A nanobody against a TH1 domain-containing protein

A protein surface that mixes charged and nonpolar groups poses an awkward chemical problem: a binder must cover the nonpolar parts without stripping water from charges it cannot pair. The site on this target, a TH1 domain-containing protein from flowering plants (Mesangiospermae), was such a surface. Its strands and loops set aspartates, glutamates and lysines beside isoleucine, proline and aromatic rings.

The target sequence was: MKRRILVITDFALYLVDPDADILKRRIALAAVDKLCISKLSDNFFAIIVPTEYDCLMASTRKKEIVDVIIKAIKSTSEYEPQVASSKRFEYHAAAEVIKEVEFEEAEGGVKTRITHKAKS

The starting binder, a nanobody of 118 residues, was: EVQLVESGGGLVQPGGSLRLSCAASGFTFDFYLMSWVRQAPGKGLEWIGRIWGNGKAEYNPSLKSLVTISRDNSKNTLYLQMNSLRAEDTATYYCARESRADGRLEYWGQGTTVTVSS

A model of the two together, with the target as the first chain:
Amino acid sequence: MKRRILVITDFALYLVDPDADILKRRIALAAVDKLCISKLSDNFFAIIVPTEYDCLMASTRKKEIVDVIIKAIKSTSEYEPQVASSKRFEYHAAAEVIKEVEFEEAEGGVKTRITHKAKS
Amino acid sequence: EVQLVESGGGLVQPGGSLRLSCAASGFTFDFYLMSWVRQAPGKGLEWIGRIWGNGKAEYNPSLKSLVTISRDNSKNTLYLQMNSLRAEDTATYYCARESRADGRLEYWGQGTTVTVSS
Repeated sequence: MKRRILVITDFALYLVDPDADILKRRIALAAVDKLCISKLSDNFFAIIVPTEYDCLMASTRKKEIVDVIIKAIKSTSEYEPQVASSKRFEYHAAAEVIKEVEFEEAEGGVKTRITHKAKS
Repeated sequence: EVQLVESGGGLVQPGGSLRLSCAASGFTFDFYLMSWVRQAPGKGLEWIGRIWGNGKAEYNPSLKSLVTISRDNSKNTLYLQMNSLRAEDTATYYCARESRADGRLEYWGQGTTVTVSS
């Protein structure tokens, strides 16, 4: 996983490379359809963007970040994203690349496993 | 296997209303944009509209006042509500899944036929 700065605005999410000061991705808030999380102590959440590709992110502040994203969408739209909570969810890492992330409680924390899925 | 099965078509009088259903299986339904398309006899395909997983719907401007698209993600079902039906609404109606790769409609149901006649 690459280190990024996430900037949340009223219109879009921006992922910035902090070392190069380069914009890596812009996601319009209107294109965010779903947020996927686990309620375990893991740091992961996914942003589902069905007109582009999805984004799996990790942060020790995931709960705070997810709440801010939801509030930003609500402030500018009559539609809000669905928030799905599951120990297993899929995401489309690229146009033809479907992955599944699984979370399992284990001794000393949460075990995270990411695998490729066959396209269906 | 991705499957889409339309139902609810039939004969209806002018001015009537009809709700079509599309049962989806074989994929994670609420992760995809879904569309309705129709084809009148002897005519080309006409896009009706699409719906996001969160319920946001976008419509063909010429049909916007006549139709409502909805979905129930807990039932993996897509709906098309049609009101004030006219003879020109006679068509086979298809549901389709929008490709996340390029936005094309990649999987289609078999269609359900609506006939508007007195």

All structures and binding effects described here were computed, and none was measured. Residues are numbered sequentially along each chain, without an antibody numbering scheme, and belong to the binder unless assigned to the target. Each mutant was made from the best design up to that point, called the parent sequence.

All three binding loops, or CDRs, met the target in the starting model. In CDR1, Thr28 hydrogen-bonded to target Glu90 and Asp30 formed a salt bridge with target Lys34, while Phe31 and Leu33 supplied nonpolar contacts. In CDR2, Trp52 lay across target Ala31, Asp33, Pro50 and Thr51, and the backbone of Gly53 and Asn54 bonded to target Asp33. From CDR3, Arg100 reached target Asp54.

Engineered into the starting sequence, serine in place of Arg100 loosened predicted binding greatly. Besides its salt bridge to target Asp54, the arginine had rested against target Pro50 and His92 and hydrogen-bonded to the backbone of target Val49. The mutant could not be placed reliably on the target, probably because serine has neither the reach nor the charge for those jobs.

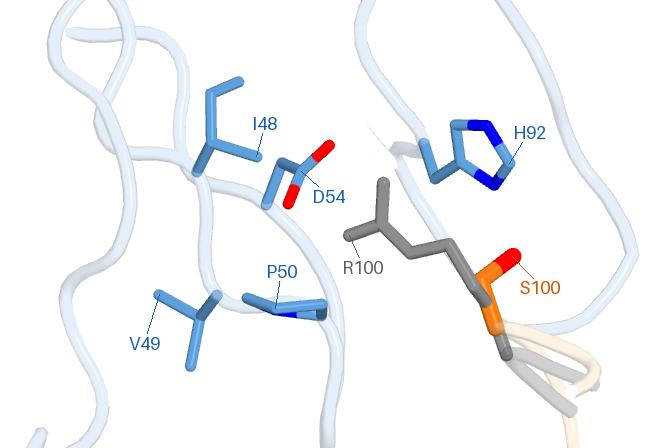
Serine in place of Arg100 is overlaid on the parent pose near target Pro50, Asp54 and His92, with the old side chain gray, the new one orange and target residues blue. The close-ups each come from a single predicted structure, whose polar contacts are dashed; the discussion ignores those that don't recur across predictions.

With glycine in place of Asp102, predicted binding was stronger than for the parent sequence. The aspartate had held no steady contact, and glycine only grazed target Thr51. Elsewhere, Val2 met target Ser120, Phe31 met target Cys36 and the Asp30 backbone bonded to target Gln82, although Arg100 lost its bond to target Val49. Removing a negative charge near an acidic surface may have helped, as may glycine's flexibility. The mutation was kept.

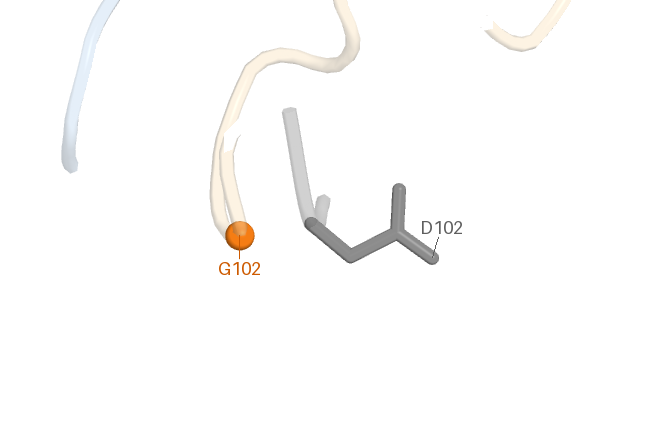
Glycine in place of Asp102 is shown, with no target residue near enough to draw.

With proline in place of Ala101, the binder was expected to bind far less tightly. Alanine had leaned on target Ala95, and the mutant gave no trustworthy pose. Proline restricts the backbone, and perhaps that restriction did not suit CDR3 as it sat in this parent sequence.

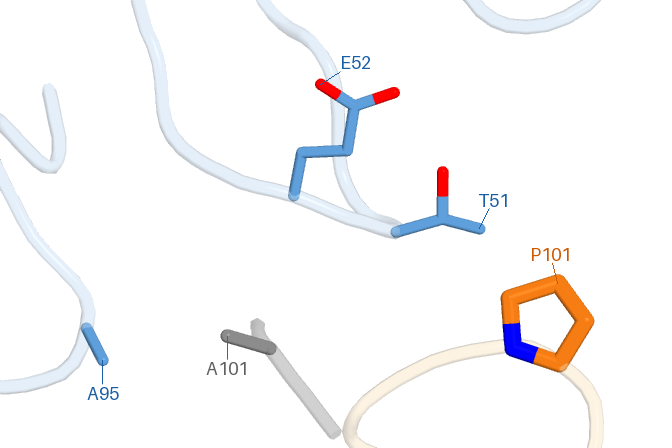
Proline in place of Ala101 is overlaid on the parent pose beside target Thr51, Glu52 and Ala95.

Predicted affinity with tyrosine in place of Phe31, phenylalanine in place of Leu33 and arginine in place of Lys56 stood above that of the parent sequence. Tyr31 still lay against target Lys34, Ile48 and Glu90, losing target Cys36 but adding a hydrogen bond to the backbone of target Glu90, as its hydroxyl allows. The larger Phe33 covered target Thr51 as well as Pro50. Arg56 stayed against target Tyr79 without lysine's bond to the backbone of target Ala30.

Other contacts shifted too: Ala101 gained a backbone-to-backbone hydrogen bond with target Pro50, while Trp52 drew away from target Pro50 and Thr51. All three mutations were carried forward, and none could be credited individually.

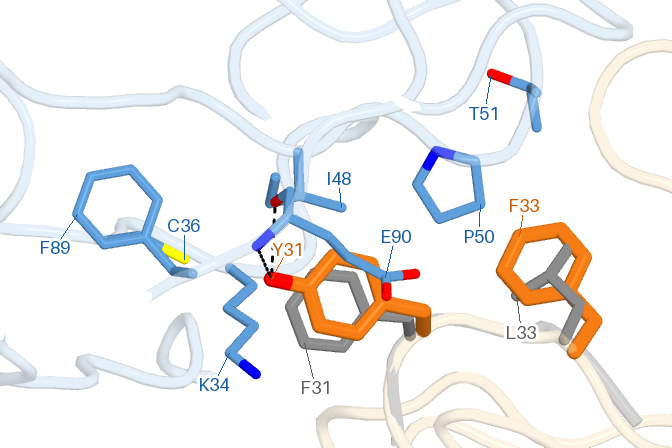
Tyrosine in place of Phe31 and phenylalanine in place of Leu33 appear with target Lys34, Ile48, Pro50, Thr51 and Glu90.

With proline in place of Ala101, now in this new parent sequence, modelled binding improved. Alanine had bonded to target Pro50 and touched target Glu52, whereas the proline ring lay against target Thr51, Glu52 and Tyr53. Proline has no amide hydrogen to donate, but Gly102 took over the backbone bond to target Pro50, and Trp52 regained contact with that residue. The same mutation had thus given opposite results, plausibly because the intervening changes had repositioned CDR3. Pro101 was retained.

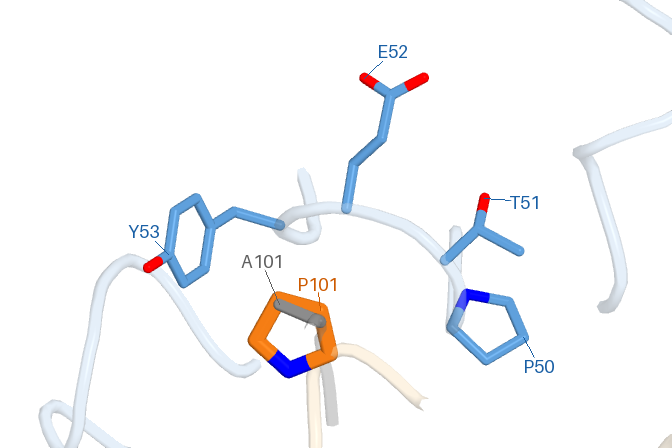
Proline in place of Ala101 appears beside target Pro50, Thr51, Glu52 and Tyr53.

Isoleucine in place of Phe33 could be thought of as neutral for predicted binding. It still covered target Pro50, although both it and Pro101 were now out of contact with target Thr51. Nonpolar contact with the target's proline therefore seemed to matter more than an aromatic ring. The parent sequence kept Phe33.

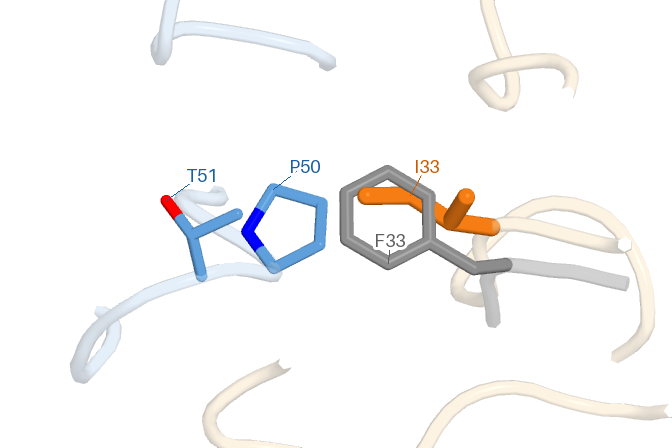
Isoleucine in place of Phe33 is shown with target Pro50 and Thr51.

Introduced into the parent sequence, asparagine in place of Arg100 sharply loosened computed binding. Asparagine touched and hydrogen-bonded to target His92, but the salt bridge to target Asp54 was gone, and neither this residue nor Trp52 reached target Pro50. A new hydrogen bond apparently could not repay the loss of a long, charged side chain.

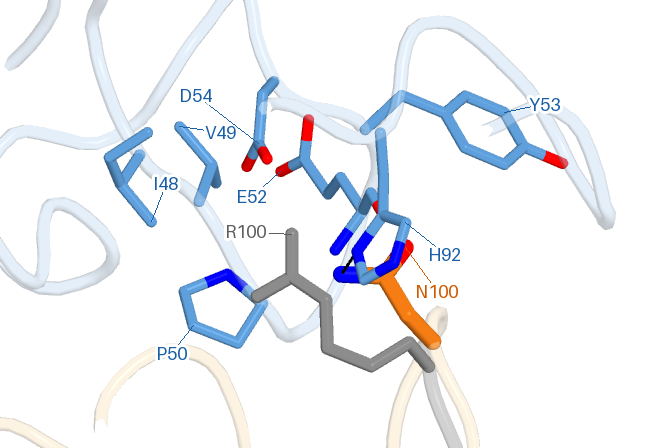
Asparagine in place of Arg100 is shown with target Pro50, Asp54 and His92.

With valine in place of Arg56, predicted binding was much weaker than for the parent sequence. Arginine had lain against target Tyr79, and no dependable pose emerged for the mutant. Lysine had made that contact too, suggesting that length, positive charge or both mattered here. Short, branched valine offers neither.

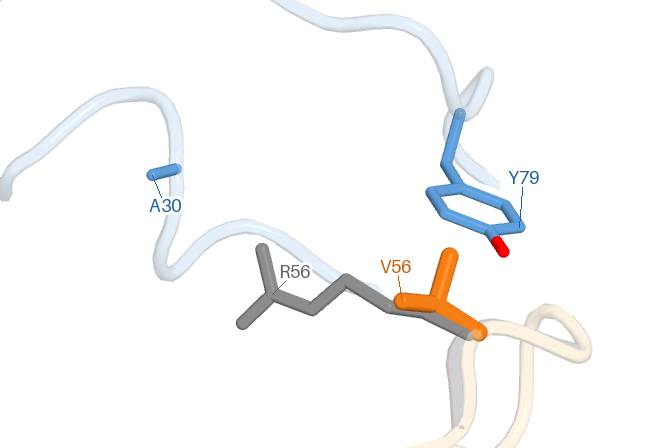
Valine in place of Arg56 is overlaid on the parent pose near target Ala30 and Tyr79.

With leucine in place of Phe33, threonine in place of Ala57 and alanine in place of Ser99, the binder was expected to bind much less tightly. Phe33 had covered target Pro50 and Thr51, but Ala57 had only brushed target Tyr79 and Ser99 had no lasting contact. The mutant's placement was uncertain, and the old contacts did not explain so large a loss, particularly as leucine had served in the starting design.

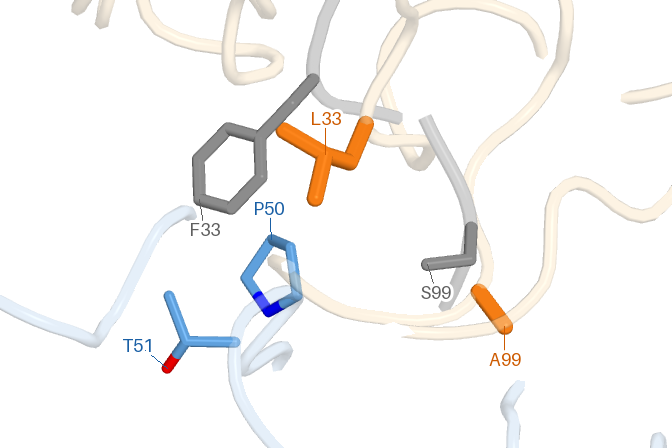
Leucine in place of Phe33 and alanine in place of Ser99 appear with target Pro50 and Thr51.

Computed affinity with tyrosine in place of Asn54 fell far below that of the parent sequence. The backbone bond to target Asp33 survived, but the side chain left that residue for target Lys34 and Gln82. Gly53 and the framework residue Asn73 lost their hydrogen bonds to target Gln82, and Trp52 lost target Pro50, although Arg56 gained a bond to the backbone of target Val32. The bulky ring probably disturbed a closely fitted turn.

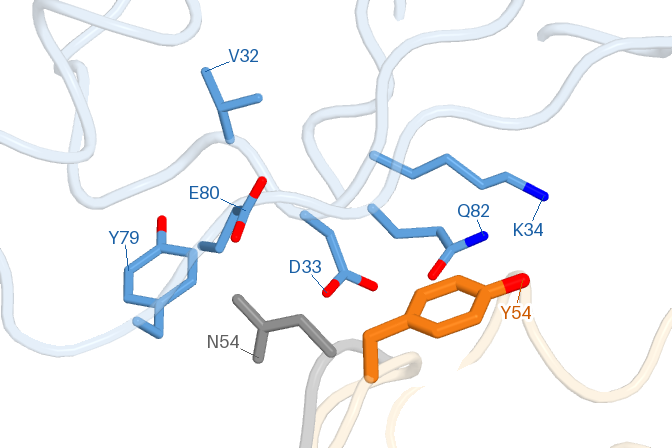
Tyrosine in place of Asn54 is shown with target Val32, Asp33, Lys34 and Gln82.

With arginine in place of Tyr31, leucine in place of Arg100 and tyrosine in place of Gly102, modelled binding weakened severely. No reliable pose was found. Judging from the parent sequence, Arg31 would have brought positive charge beside target Lys34, Leu100 could not have paired with target Asp54, and Tyr102 might have strained the backbone bond to target Pro50. Any of these could have contributed.

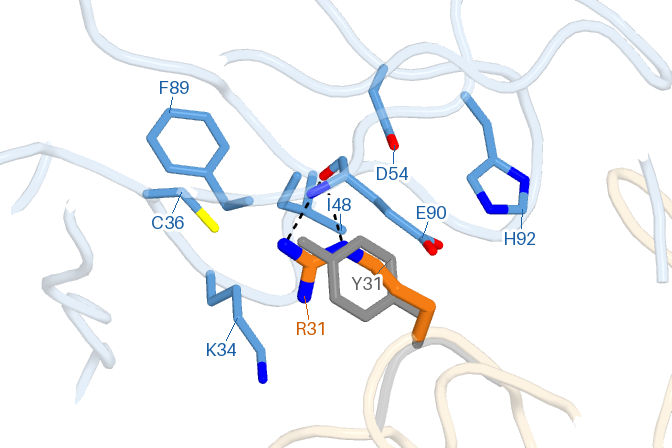
Arginine in place of Tyr31 appears with target Lys34, Ile48 and Glu90.

Threonine in place of Tyr32, leucine in place of Gly53 and histidine in place of Asn54 together amounted to a large downgrade in predicted binding. Tyr32 had only skimmed target His92, whereas Gly53 and Asn54 had held target Asp33 through their backbone. Larger side chains may have crowded that close approach, but without a credible pose the cause remained open.

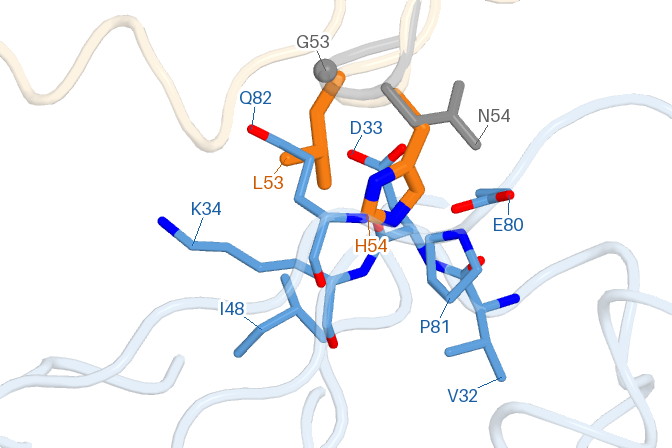
Leucine in place of Gly53 and histidine in place of Asn54 are overlaid on the parent pose near target Asp33, Lys34 and Gln82.

Built into the parent sequence, histidine in place of Tyr31, tyrosine in place of Arg56 and serine in place of Arg100 loosened predicted binding greatly. The original residues had engaged target Glu90, Tyr79 and Asp54, respectively, and the mutant could not be positioned with confidence. Ser100 had already been damaging alone, so little could be learned about the other two.

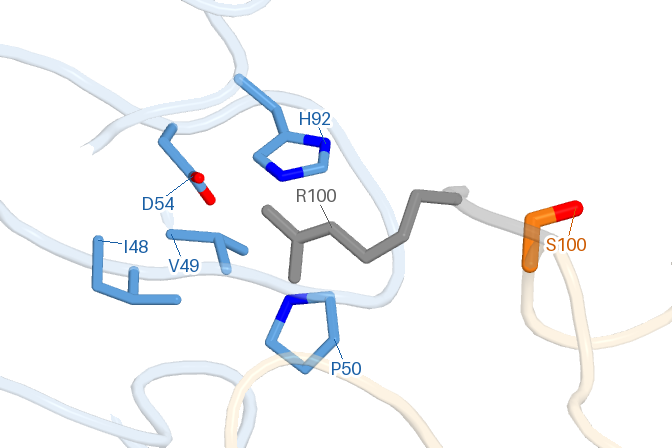
Serine in place of Arg100 is overlaid on the parent pose beside target Pro50, Asp54 and His92.

With serine in place of Asp30, isoleucine in place of Phe33 and glycine in place of Glu98, computed binding was far weaker than for the parent sequence. The pose was again unresolved. Since Ile33 alone had been neutral, suspicion fell on removing the salt bridge between Asp30 and target Lys34. Yet Glu98, despite having no stable target contact, might have supported the shape of CDR3.

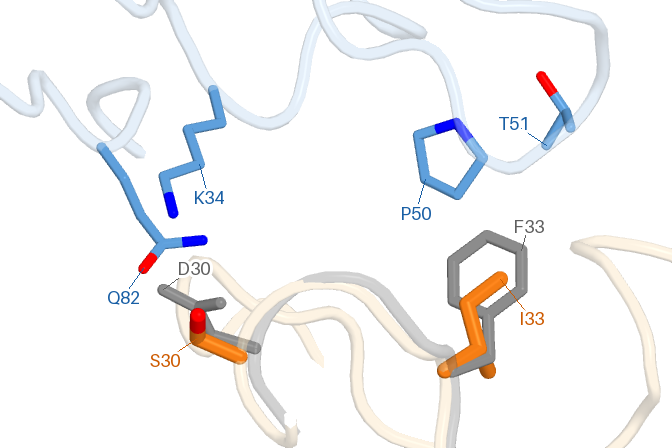
Serine in place of Asp30 and isoleucine in place of Phe33 are overlaid on the parent pose near target Lys34, Pro50 and Thr51.

With asparagine in place of Tyr32, the binder was expected to bind less tightly. Tyrosine had made only glancing contact with target His92, and asparagine made none that persisted. That small difference hardly explained the result, so the ring may also have helped to brace the binder's own loops.

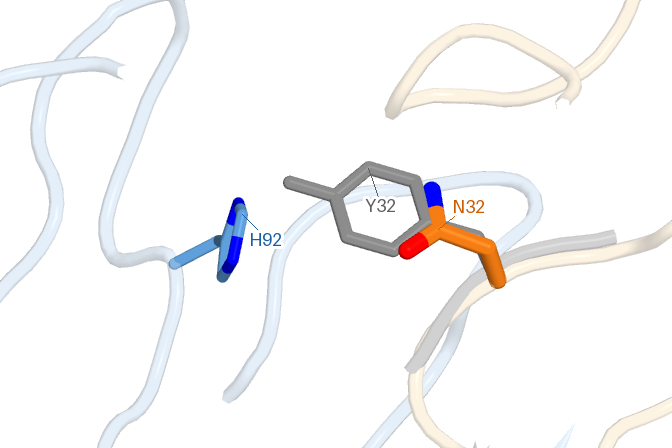
Asparagine in place of Tyr32 is shown with target His92.

Predicted affinity with serine in place of Thr28, isoleucine in place of Phe33 and threonine in place of Ala57 stood about level with that of the parent sequence. Serine, which shares threonine's hydroxyl, kept the hydrogen bond to target Glu90 but not the packing. Ile33 covered target Pro50, and Thr57 just brushed target Tyr79. New contacts from Asn54 to target Pro81 and Arg56 to target Ala30 may have offset losses at target Thr51 and Gln82. The parent sequence was unchanged.

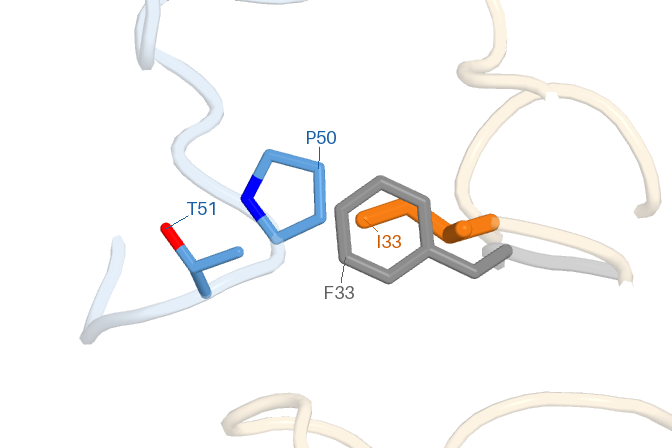
Isoleucine in place of Phe33 appears beside target Pro50 and Thr51.

With tryptophan in place of Tyr31, histidine in place of Tyr32 and asparagine in place of Arg56, modelled binding weakened greatly. No convincing pose emerged. Tryptophan lacks the hydroxyl suited to the backbone of target Glu90, asparagine may have fallen short of target Tyr79, and replacing Tyr32 had been costly before, but these effects could not be separated.

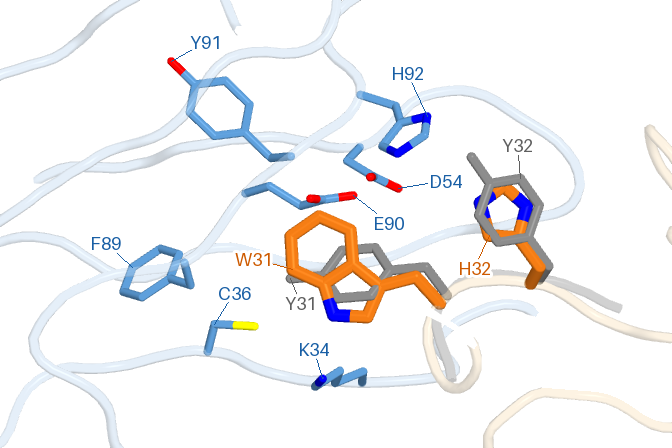
Tryptophan in place of Tyr31 and histidine in place of Tyr32 are overlaid on the parent pose near target Lys34, Glu90 and His92.

The best design overall carried Tyr31, Phe33, Arg56, Pro101 and Gly102. It was predicted to bind far better than the starting nanobody, with a confidently modelled interface.

Its sequence was: EVQLVESGGGLVQPGGSLRLSCAASGFTFDYYFMSWVRQAPGKGLEWIGRIWGNGRAEYNPSLKSLVTISRDNSKNTLYLQMNSLRAEDTATYYCARESRPGGRLEYWGQGTTVTVSS

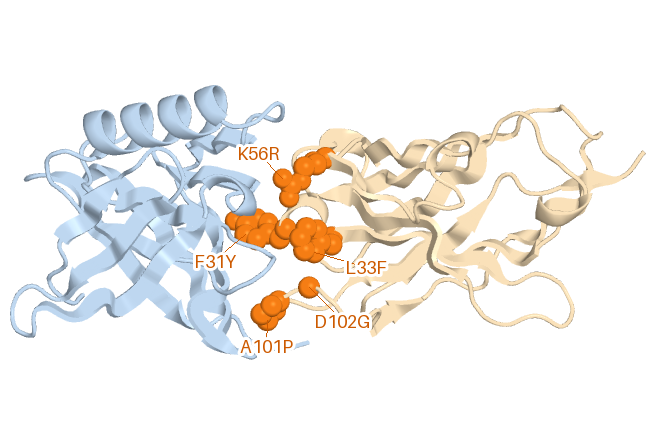
The whole final complex is shown with the target pale blue, the binder pale orange and the side chains that differ from the start as orange spheres.

Taken together, the predictions favored a binder that surrounded target Pro50 with close packing and paired the charges nearby. The clearest preference was for Arg100, long enough to lie against target Pro50 and His92 while reaching target Asp54. Beside it, glycine was preferred to aspartate at 102, and proline helped at 101 only after positions 31, 33 and 56 had changed. In CDR1, the favored pattern was a small hydroxyl side chain at 28 for target Glu90, aspartate at 30 for target Lys34, tyrosines at 31 and 32, and phenylalanine or isoleucine at 33, though the evidence for 28, 30 and 31 came only from combined mutations.

In CDR2, the favored designs kept the broad contact of Trp52, which was never varied, a compact Gly53 and Asn54 turn against target Asp33, and a long, basic side chain at 56 against target Tyr79. The predictions argued against putting short, neutral residues at 56 or 100, adding bulk to the CDR2 turn, or treating Tyr32 as dispensable because it made so little contact.